# Fitting a two-helix minibinder to calmodulin

The surface this binder covers spans both lobes of calmodulin, a calcium-sensing protein, here from Spirotrichea. The binder's helix 1 lies mostly along the N-terminal lobe, while helix 2 sits against a hydrophobic patch in the C-terminal lobe, ringed by acidic side chains.

Target sequence: MARKNLTTYLFVDIDLQRAEVREIFELFDKNSSGRVSVSELGTIVRALGLNPTEAEVIEMIKKVDLQGIGSFGLKQLEDLVKEKEKENNPNAFKELVDALRVFDSDKDGLLSAEEFKHAMMTMGEKMQEYEIDEIVNDSDLVQNKQIKIETFAQLIMNRV

Starting binder: SVEEDDAEIERNLRLIVVKSELLHRARERLRRTGSRRARLDALKHHLQVILYRVYAAEARERRRRRQ

Folding the sequences together gives this model.
């Protein structure tokens, strides 16, 4: 029972990560050449949730571009991300918790569902009501009109 | 240093651009499919844009104070 659930969870994570890596690579591979400049690597890995220092980015460039061509392909990026996942999981979950804490003025780890909905509809690239309503009205997530930040971050990261 | 603050500002601005594009794509998938995964992805990208704007603003304030 537990082994089957863990295998299903791990399989879903791998497929979602591969899709995200490909999506971000395609954003930078505007001509669909299959190659992206190494100058973009730092931005790409940070968008994927890693937080390297500039020195670490230089080492990553060496790994994806062994011959010094100045570019890398999707396979090299996939291999790099897979290696870094094994070594030191990026702090993507912590960043998401920190983002949610922007809306936790009481610092009690809880969000008002209605205040959060309002913020998402009014800040930045404003979300439409239909885009957020299903989440903030989900009775499994919302308890007493509030949302636990860590539970919300786990849901968003597909960990629950 | 001013140089370190400038670099941090630029990094966050570039991340805002990338995540805004991912947000747009997730919102289009949501409109087409209605899927919960697309909805959660759109929410994730939106929150990350907000966070990186906060980080950029904090770096700009530190840079200003060094004057």
């Amino acid at each position: 029972m537990a082994r089957k659930n863990l295998t299903t969870y791990l399989f879903v994570d791998i497929d979602l990560q591969r899709a995200e890596v490909r999506e971000i690579f395609e954003l930078f591979d505007k001509n669909s050449s299959g190659r992206v400049s190494v100058s973009e690597l730092g931005t790409i890995v940070r968008a994927l949730g890693l937080n390297p220092t500039e020195a670490e980015v230089i080492e990553m460039i060496k790994k994806v571009d062994l011959q010094g061509i100045g570019s890398f392909g999707l396979k090299q990026l996939e291999d790099l991300v897979k290696e870094k996942e094994k070594e030191n999981n990026p702090n993507a979950f912590k960043e998401l918790v920190d983002a949610l804490r922007v809306f936790d003025s009481d610092k009690d780890g809880l969000l008002s569902a209605e205040e959060f909905k309002h913020a998402m509809m009014t800040m930045g690239e404003k979300m439409q009501e239909y885009e957020i309503d299903e989440i903030v009205n989900d009775s499994d997530l919302v308890q007493n009109k509030q949302i636990k930040i860590e539970t919300f971050a786990q849901l968003i990261m597909n960990r629950v | 240093s001013v140089e370190e603050d400038d670099a941090e500002i630029e990094r966050n601005l570039r991340l805002i651009v990338v995540k805004s594009e991912l947000l747009h794509r997730a919102r289009e998938r949501l409109r087409r499919t209605g899927s919960r995964r697309a909805r959660l992805d759109a929410l994730k990208h939106h929150l990350q844009v907000i966070l990186y704007r906060v980080y950029a603003a904090e770096a700009r304030e530190r840079r200003r104070r060094r004057q």

Every structure and outcome here is computed, and none is measured in a lab. Each design is compared with the baseline, the best design up to that point. Changes always refer to the binder.

## Helix 1 and the start of helix 2

What happens with L30F and K44R?

Prediction: affinity is essentially unchanged. The binder's Phe30 keeps leucine's contact with the target's Glu131 and adds Tyr130. Its Arg44, like the lysine before it, pairs with the target's Glu20 and rests on Ile156. Both changes preserve the original chemistry, which may be why little is gained or lost.

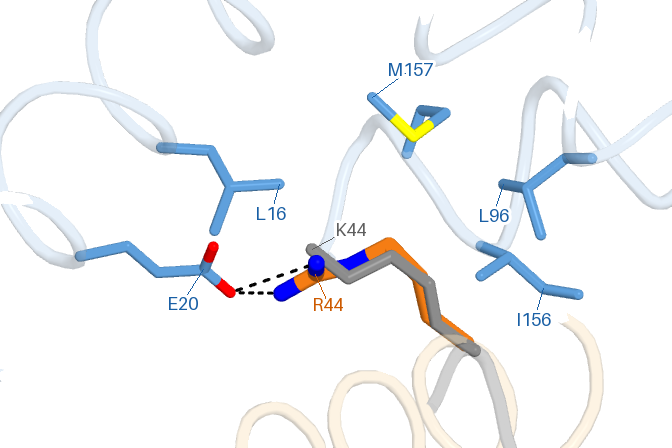
K44R near the target's Glu20 and Ile156, with the old side chain gray, the new one orange and target residues blue. Dashes in these pictures mark polar contacts in a single prediction; the text goes by what most predictions agree on, which may be fewer bonds.

How do R11W, L23W and L30N fare together?

Prediction: the design binds much more weakly. The binder's Trp11 lies against the target's Gly42, Thr43 and Arg46, giving up arginine's salt bridge to Glu54. Trp23 still touches the target's Glu125, and Asn30 trades packing on Glu131 for a hydrogen bond to Glu134. No single contact clearly explains so large a drop.

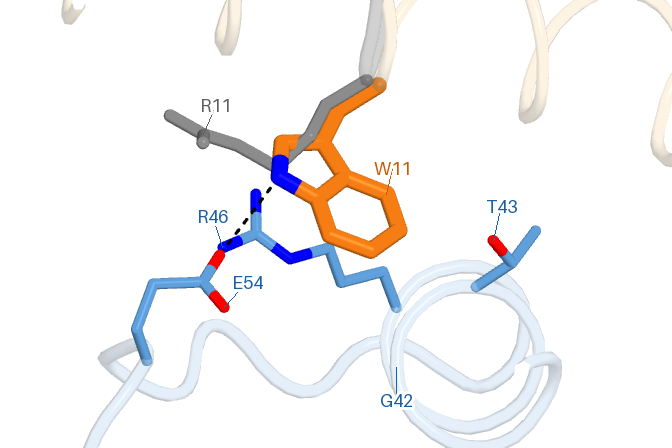
R11W with the target's Gly42, Thr43, Arg46 and Glu54.

What about R29K with L40R?

Prediction: the modelled interface deteriorates. The binder shifts, and its Lys29 loses arginine's salt bridge to the target's Glu23. Its Leu40 nestles against the target's Ile135, Leu155 and Ile156, whereas Arg40 only grazes the surface. A charged group plausibly suits that oily patch poorly.

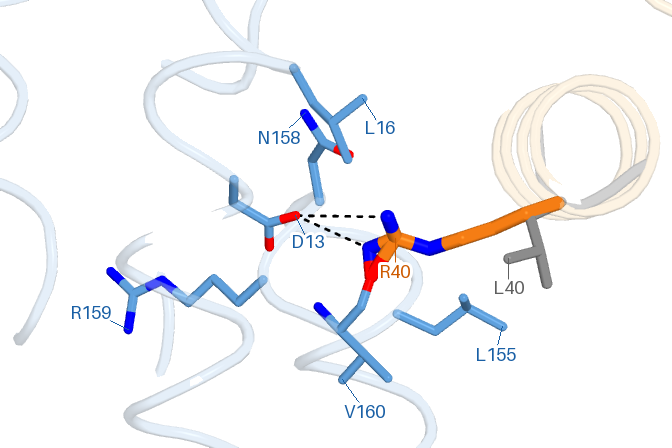
L40R near the target's Leu16, Leu155 and Asn158, with the old binder laid onto the new pose.

What do R37A, R39E and A42D do?

Prediction: the effect is strongly negative, and no reliable binding arrangement emerges. In the baseline, binder positions 37 and 42 hardly reach the target, but Arg39 pairs with the target's Glu134 and hydrogen-bonds to the Tyr130 backbone. Removing two positive charges and adding two negative ones probably sets up repulsion with this acidic rim.

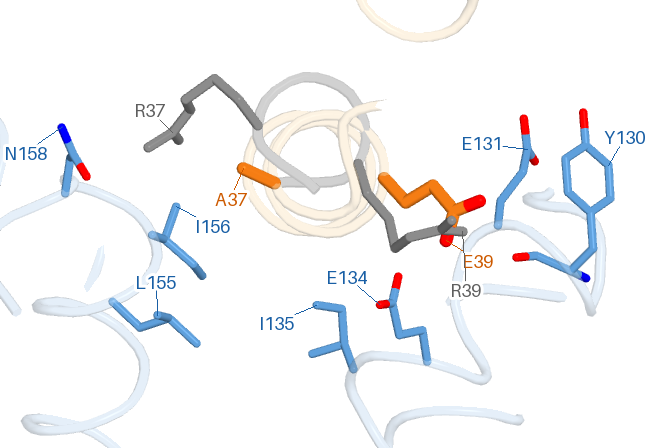
R39E and R37A laid onto the earlier pose, near the target's Glu131, Glu134 and Asn158.

## The far end of helix 2 and the face of helix 1

Where do I50M and Y55F lead?

Prediction: affinity decreases. The binder's Met50 retains isoleucine's contacts with the target's Phe103 and Met123 and also reaches Met120. Phe55 loses tyrosine's faint touch on the target's Asp98, and the binder's Leu51 leaves that residue too. Methionine's flexibility may carry a cost, but the two changes cannot be separated.

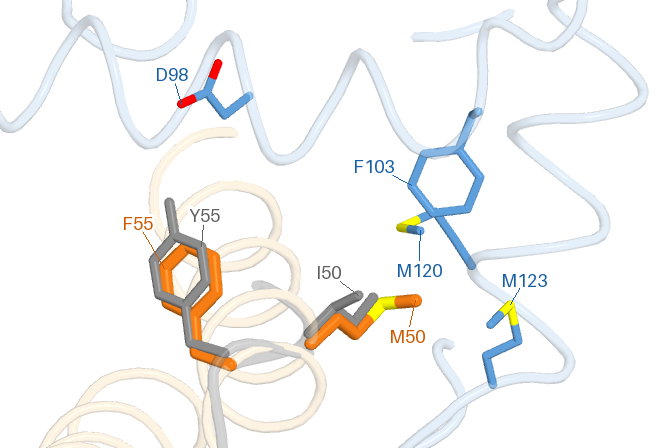
I50M and Y55F with the target's Asp98, Phe103, Met120 and Met123.

How does the interface respond to R11E and L30A?

Prediction: the pair is tolerated, with no clear gain. The binder's Arg11 pairs with the target's Glu54 but sits near the like-charged Arg46. Glu11 pairs with Arg46 instead, so either charge finds a partner. Ala30 gives up leucine's packing on the target's Glu131, suggesting that contact is dispensable.

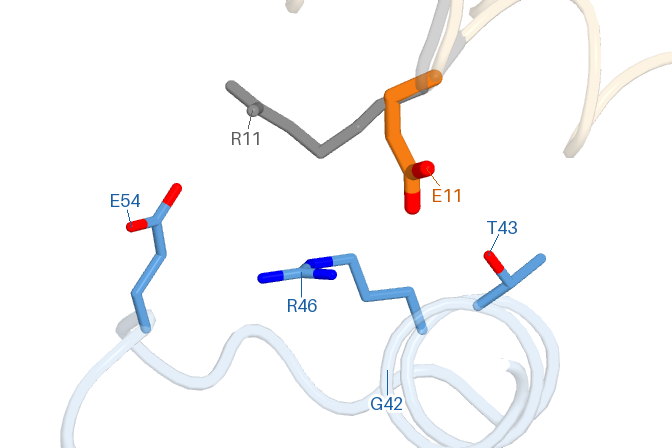
R11E with the target's Arg46 and Glu54.

What comes of R14P, E21W and L23I?

Prediction: the set is severely damaging, leaving the binder's placement uncertain. In the baseline, its Arg14 brushes the target's Thr43, Glu21 rests on the target's Leu27, and Leu23 on Glu125. Proline cannot donate a backbone hydrogen bond, so a disrupted helix 1 is a likely cause.

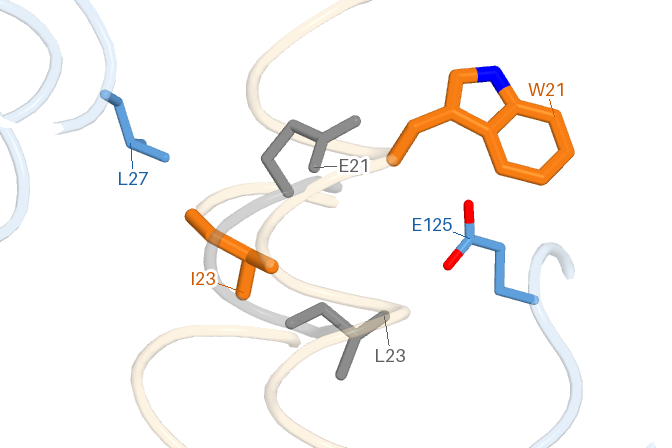
E21W and L23I laid onto the earlier pose, beside the target's Leu27 and Glu125.

And E21G, L22P and R39Y?

Prediction: affinity falls steeply, with no dependable complex. The binder's Leu22 normally fits against the target's Glu23, Ile24 and Leu27. Glycine and proline side by side probably destabilize the helix just there. Tyr39 also cannot reproduce arginine's salt bridge to the target's Glu134, though its share of the loss is unknown.

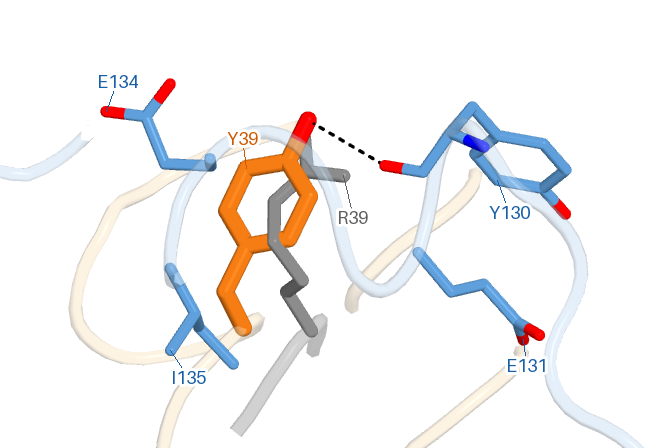
R39Y with the target's Tyr130, Glu131, Glu134 and Ile135.

## Around the target's C-terminal helix

What is the effect of R31E and L40S?

Prediction: the design binds more weakly. Binder position 31 loses only a glancing contact with the target's Tyr130. Ser40 touches the target's Phe11 but abandons Ile135, Leu155 and Ile156. A small polar side chain probably leaves that hydrophobic patch poorly covered.

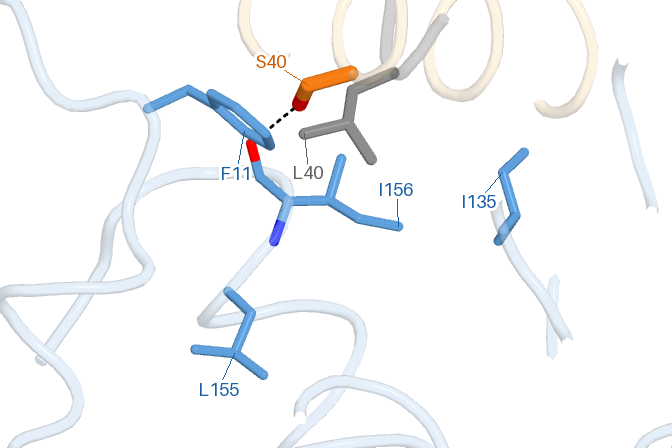
L40S with the target's Phe11, Ile135, Leu155 and Ile156.

How do L22W and L40Y perform?

Prediction: the modelled interface improves, and this design becomes the baseline. The binder's Trp22 leaves leucine's site for the target's Gln17. Tyr40 keeps the target's Ile135 and Ile156 and extends to Arg159, which the binder's Asp41 now contacts as well. An aromatic ring may cover this patch more fully, though either change could be responsible.

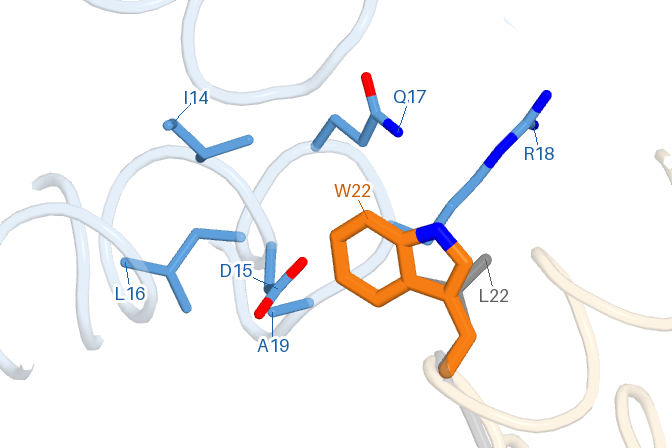
L22W near the target's Leu16, Gln17 and Arg18, with the old binder laid onto the new pose.

What follows from Y40R and Y55R?

Prediction: affinity decreases sharply. The binder's Arg40 reaches the target's Leu155 but loses tyrosine's packing on Ile135, Ile156 and Arg159. Arg55, replacing a tyrosine that hardly meets the target, gains a salt bridge to the target's Glu95. That pairing apparently cannot offset the loss of hydrophobic cover at position 40.

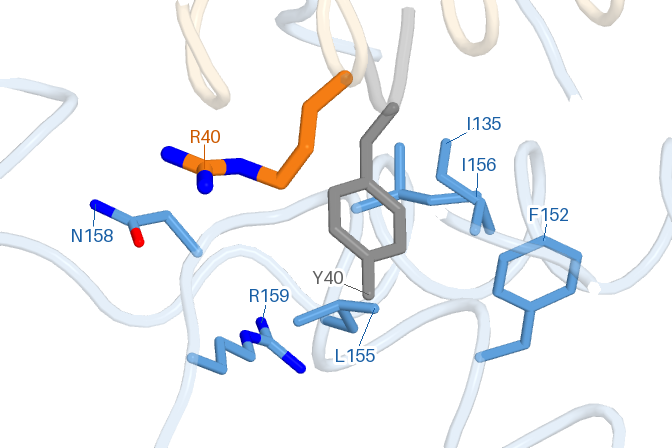
Y40R with the target's Ile135, Leu155, Ile156 and Arg159.

What do E21D, R29W and R36L bring?

Prediction: the effect is very negative, and the binder has no trustworthy position. In this baseline, its Glu21 and Arg29 make no lasting target contact, and Arg36 only skims the target's Leu155 and Val160. Lost contacts therefore explain little. Aspartate's weak helix preference or the newly exposed hydrophobic groups might matter.

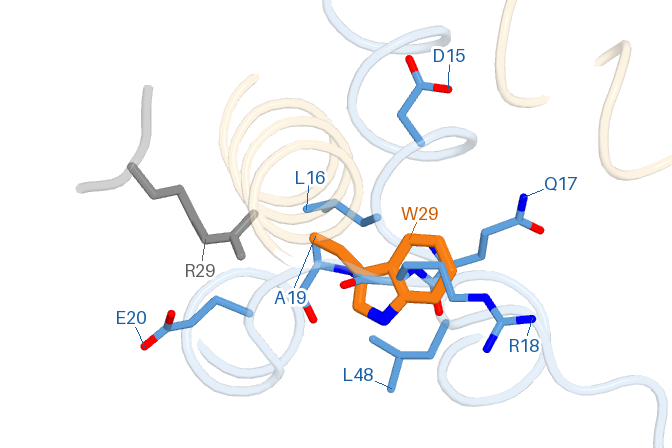
R29W laid onto the earlier pose, near the target's Leu16, Gln17 and Glu20.

How do E10A, W22L and Y40L compare with the baseline?

Prediction: the modelled interface deteriorates. Binder position 10 has no stable target contact either way. Leu22 moves from the target's Gln17 back to Glu23 and Ile24. Leu40 returns to its original patch, and both it and the binder's Asp41 lose the target's Arg159. This undoes both earlier changes, so it cannot tell them apart.

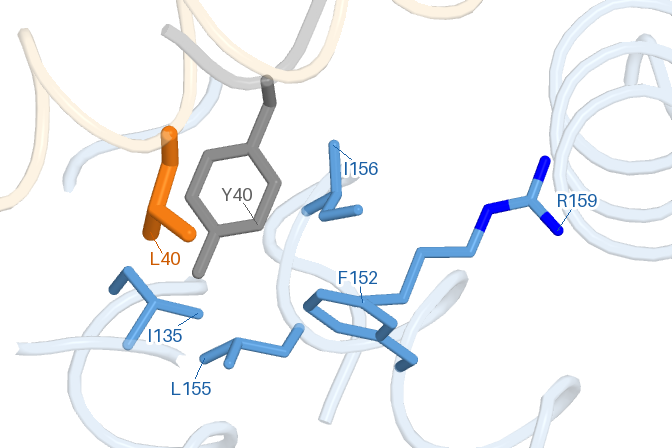
Y40L with the target's Ile135, Leu155, Ile156 and Arg159.

What happens when W22L is combined with R39L and D41E?

Prediction: the design binds more tightly, and all three changes carry forward. The pose shifts, and the binder's Leu22 again meets the target's Glu23, Ile24 and Leu27. Leu39 gives up arginine's polar bonds but packs against the target's Glu131, Glu134 and Ile135, plausibly using their nonpolar portions. Glu41 trades aspartate's salt bridge to the target's Arg159 for contact with Val160. Since Trp22 proves dispensable, Tyr40 looks the likelier source of the earlier gain.

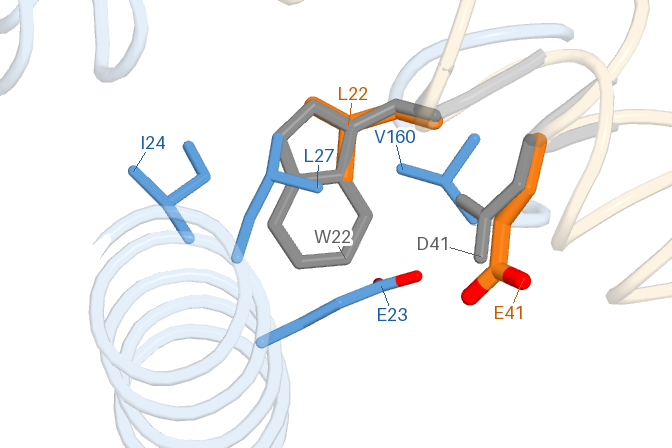
W22L and D41E with the target's Glu23, Ile24, Leu27 and Val160, with the old binder laid onto the new pose.

## The hydrophobic patch and its acidic rim

What results from H24I and L43I?

Prediction: affinity decreases. The binder's Ile24 settles on the target's Glu125, which histidine only brushes. Ile43 contacts the target's Phe116 and Met127 in place of leucine's Ile135, Phe152 and Ile156. Isoleucine branches closer to the backbone, so it may fit this pocket less well despite being the same size.

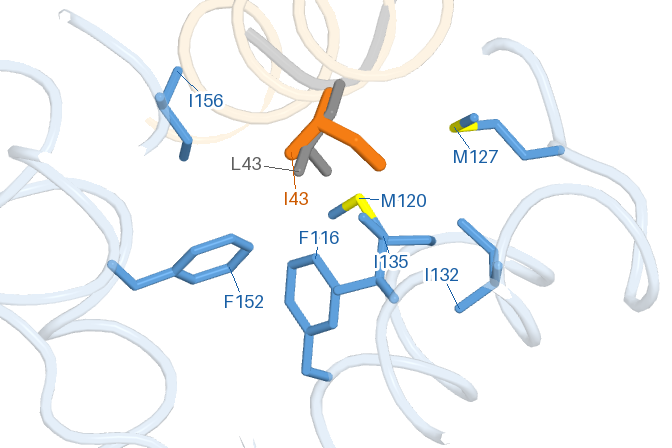
L43I with the target's Phe116, Met127, Ile135, Phe152 and Ile156.

How does the design fare with E41D and Y52F?

Prediction: the pair is highly damaging. The binder's Asp41 leaves the target's Val160 and regains the salt bridge to Arg159. Phe52 lacks tyrosine's hydroxyl, losing the hydrogen bond and most of the packing with the target's Glu95. Earlier baselines carry Asp41, which casts suspicion on Y52F without proving the case.

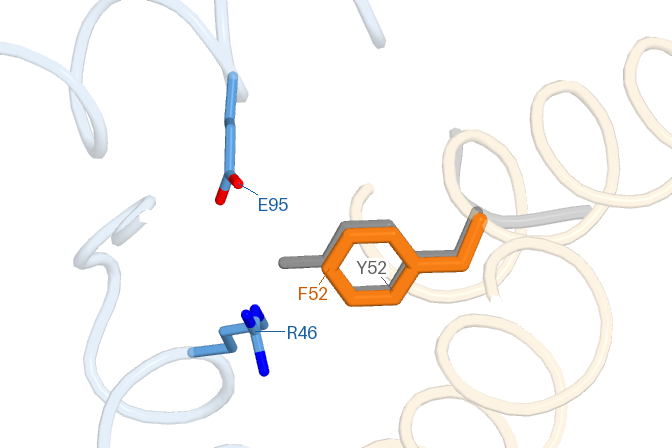
Y52F with the target's Arg46 and Glu95.

What do R27Q and R29L do to the interface?

Prediction: the effect is about neutral, and the baseline stays. The binder's Gln27 preserves the hydrogen bond to the target's Lys126 backbone but loses the salt bridge to Glu131. Leu29 drops the one to the target's Glu23. These peripheral charge pairs seem to add little, perhaps because water competes for them.

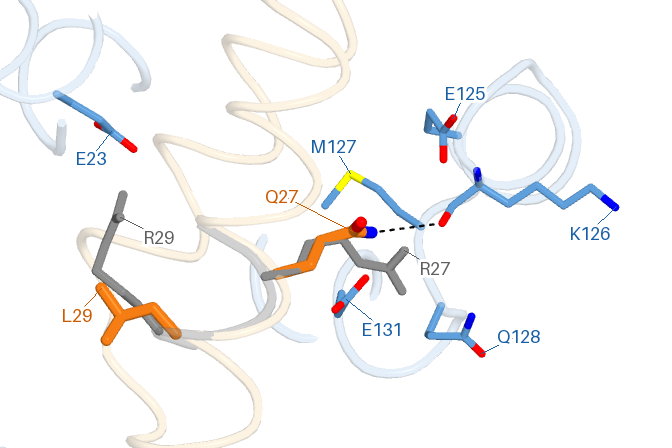
R27Q and R29L with the target's Glu23, Lys126 and Glu131.

What about A42M and R53S?

Prediction: affinity increases, and both changes are kept. The binder's Met42 lightly touches the target's Met127 and Glu131, where alanine makes no consistent contact. Ser53 loses arginine's slight contact with the target's Gly124. Elsewhere, the binder's Tyr40 gains a hydrogen bond to the target's Asp138. These small differences do not clearly explain the gain.

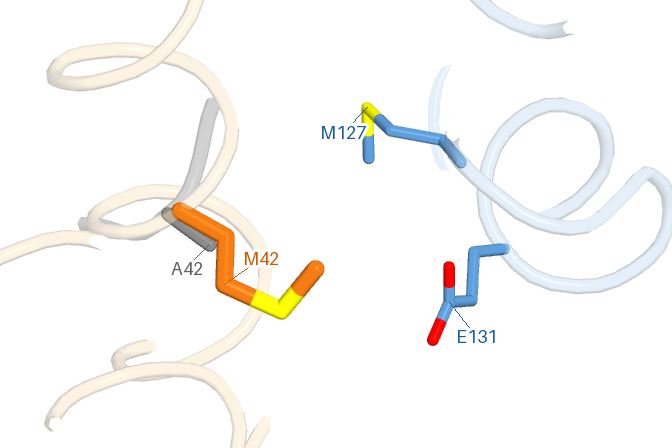
A42M with the target's Met127 and Glu131.

## The whole interface

That last design is the best overall, carrying R39L, L40Y, D41E, A42M and R53S. It is predicted to bind much more tightly than the starting binder, with a confidently modelled interface.

Final binder: SVEEDDAEIERNLRLIVVKSELLHRARERLRRTGSRRALYEMLKHHLQVILYSVYAAEARERRRRRQ

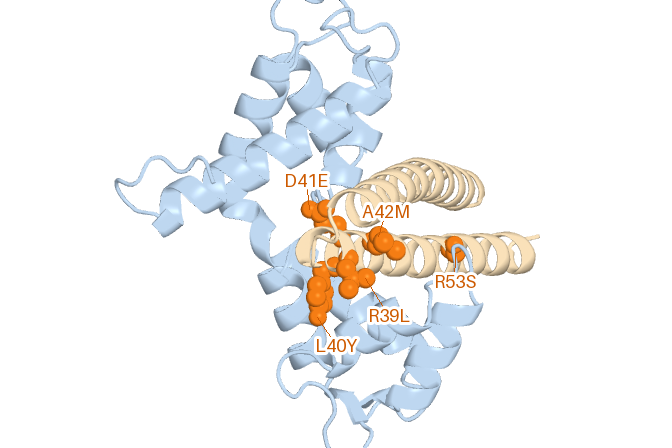
The final complex, with the target pale blue, the binder pale orange and side chains that differ from the start as orange spheres.

The predictions favor a hydrophobic face on the binder's helix 2. Position 40 does best in designs with tyrosine, which covers the target's Ile135, Leu155 and Ile156 and reaches Arg159. Leucine suits binder positions 39 and 43, while the untested Leu47 and the retained Ile50 contact the patch around the target's Phe103, Met120 and Met123. The binder's Tyr52 appears worth keeping for its hydrogen bond to the target's Glu95, as does Glu41 beside the target's Val160.

On helix 1, the favored design places Leu22 against the target's Ile24 and Leu27, while binder positions 11, 27, 29 and 30 accept some variation. The predictions argue against arginine or serine at position 40, proline within helix 1, and added negative charge facing the target's Glu131 and Glu134. Because the changes come in groups, these preferences remain inferences.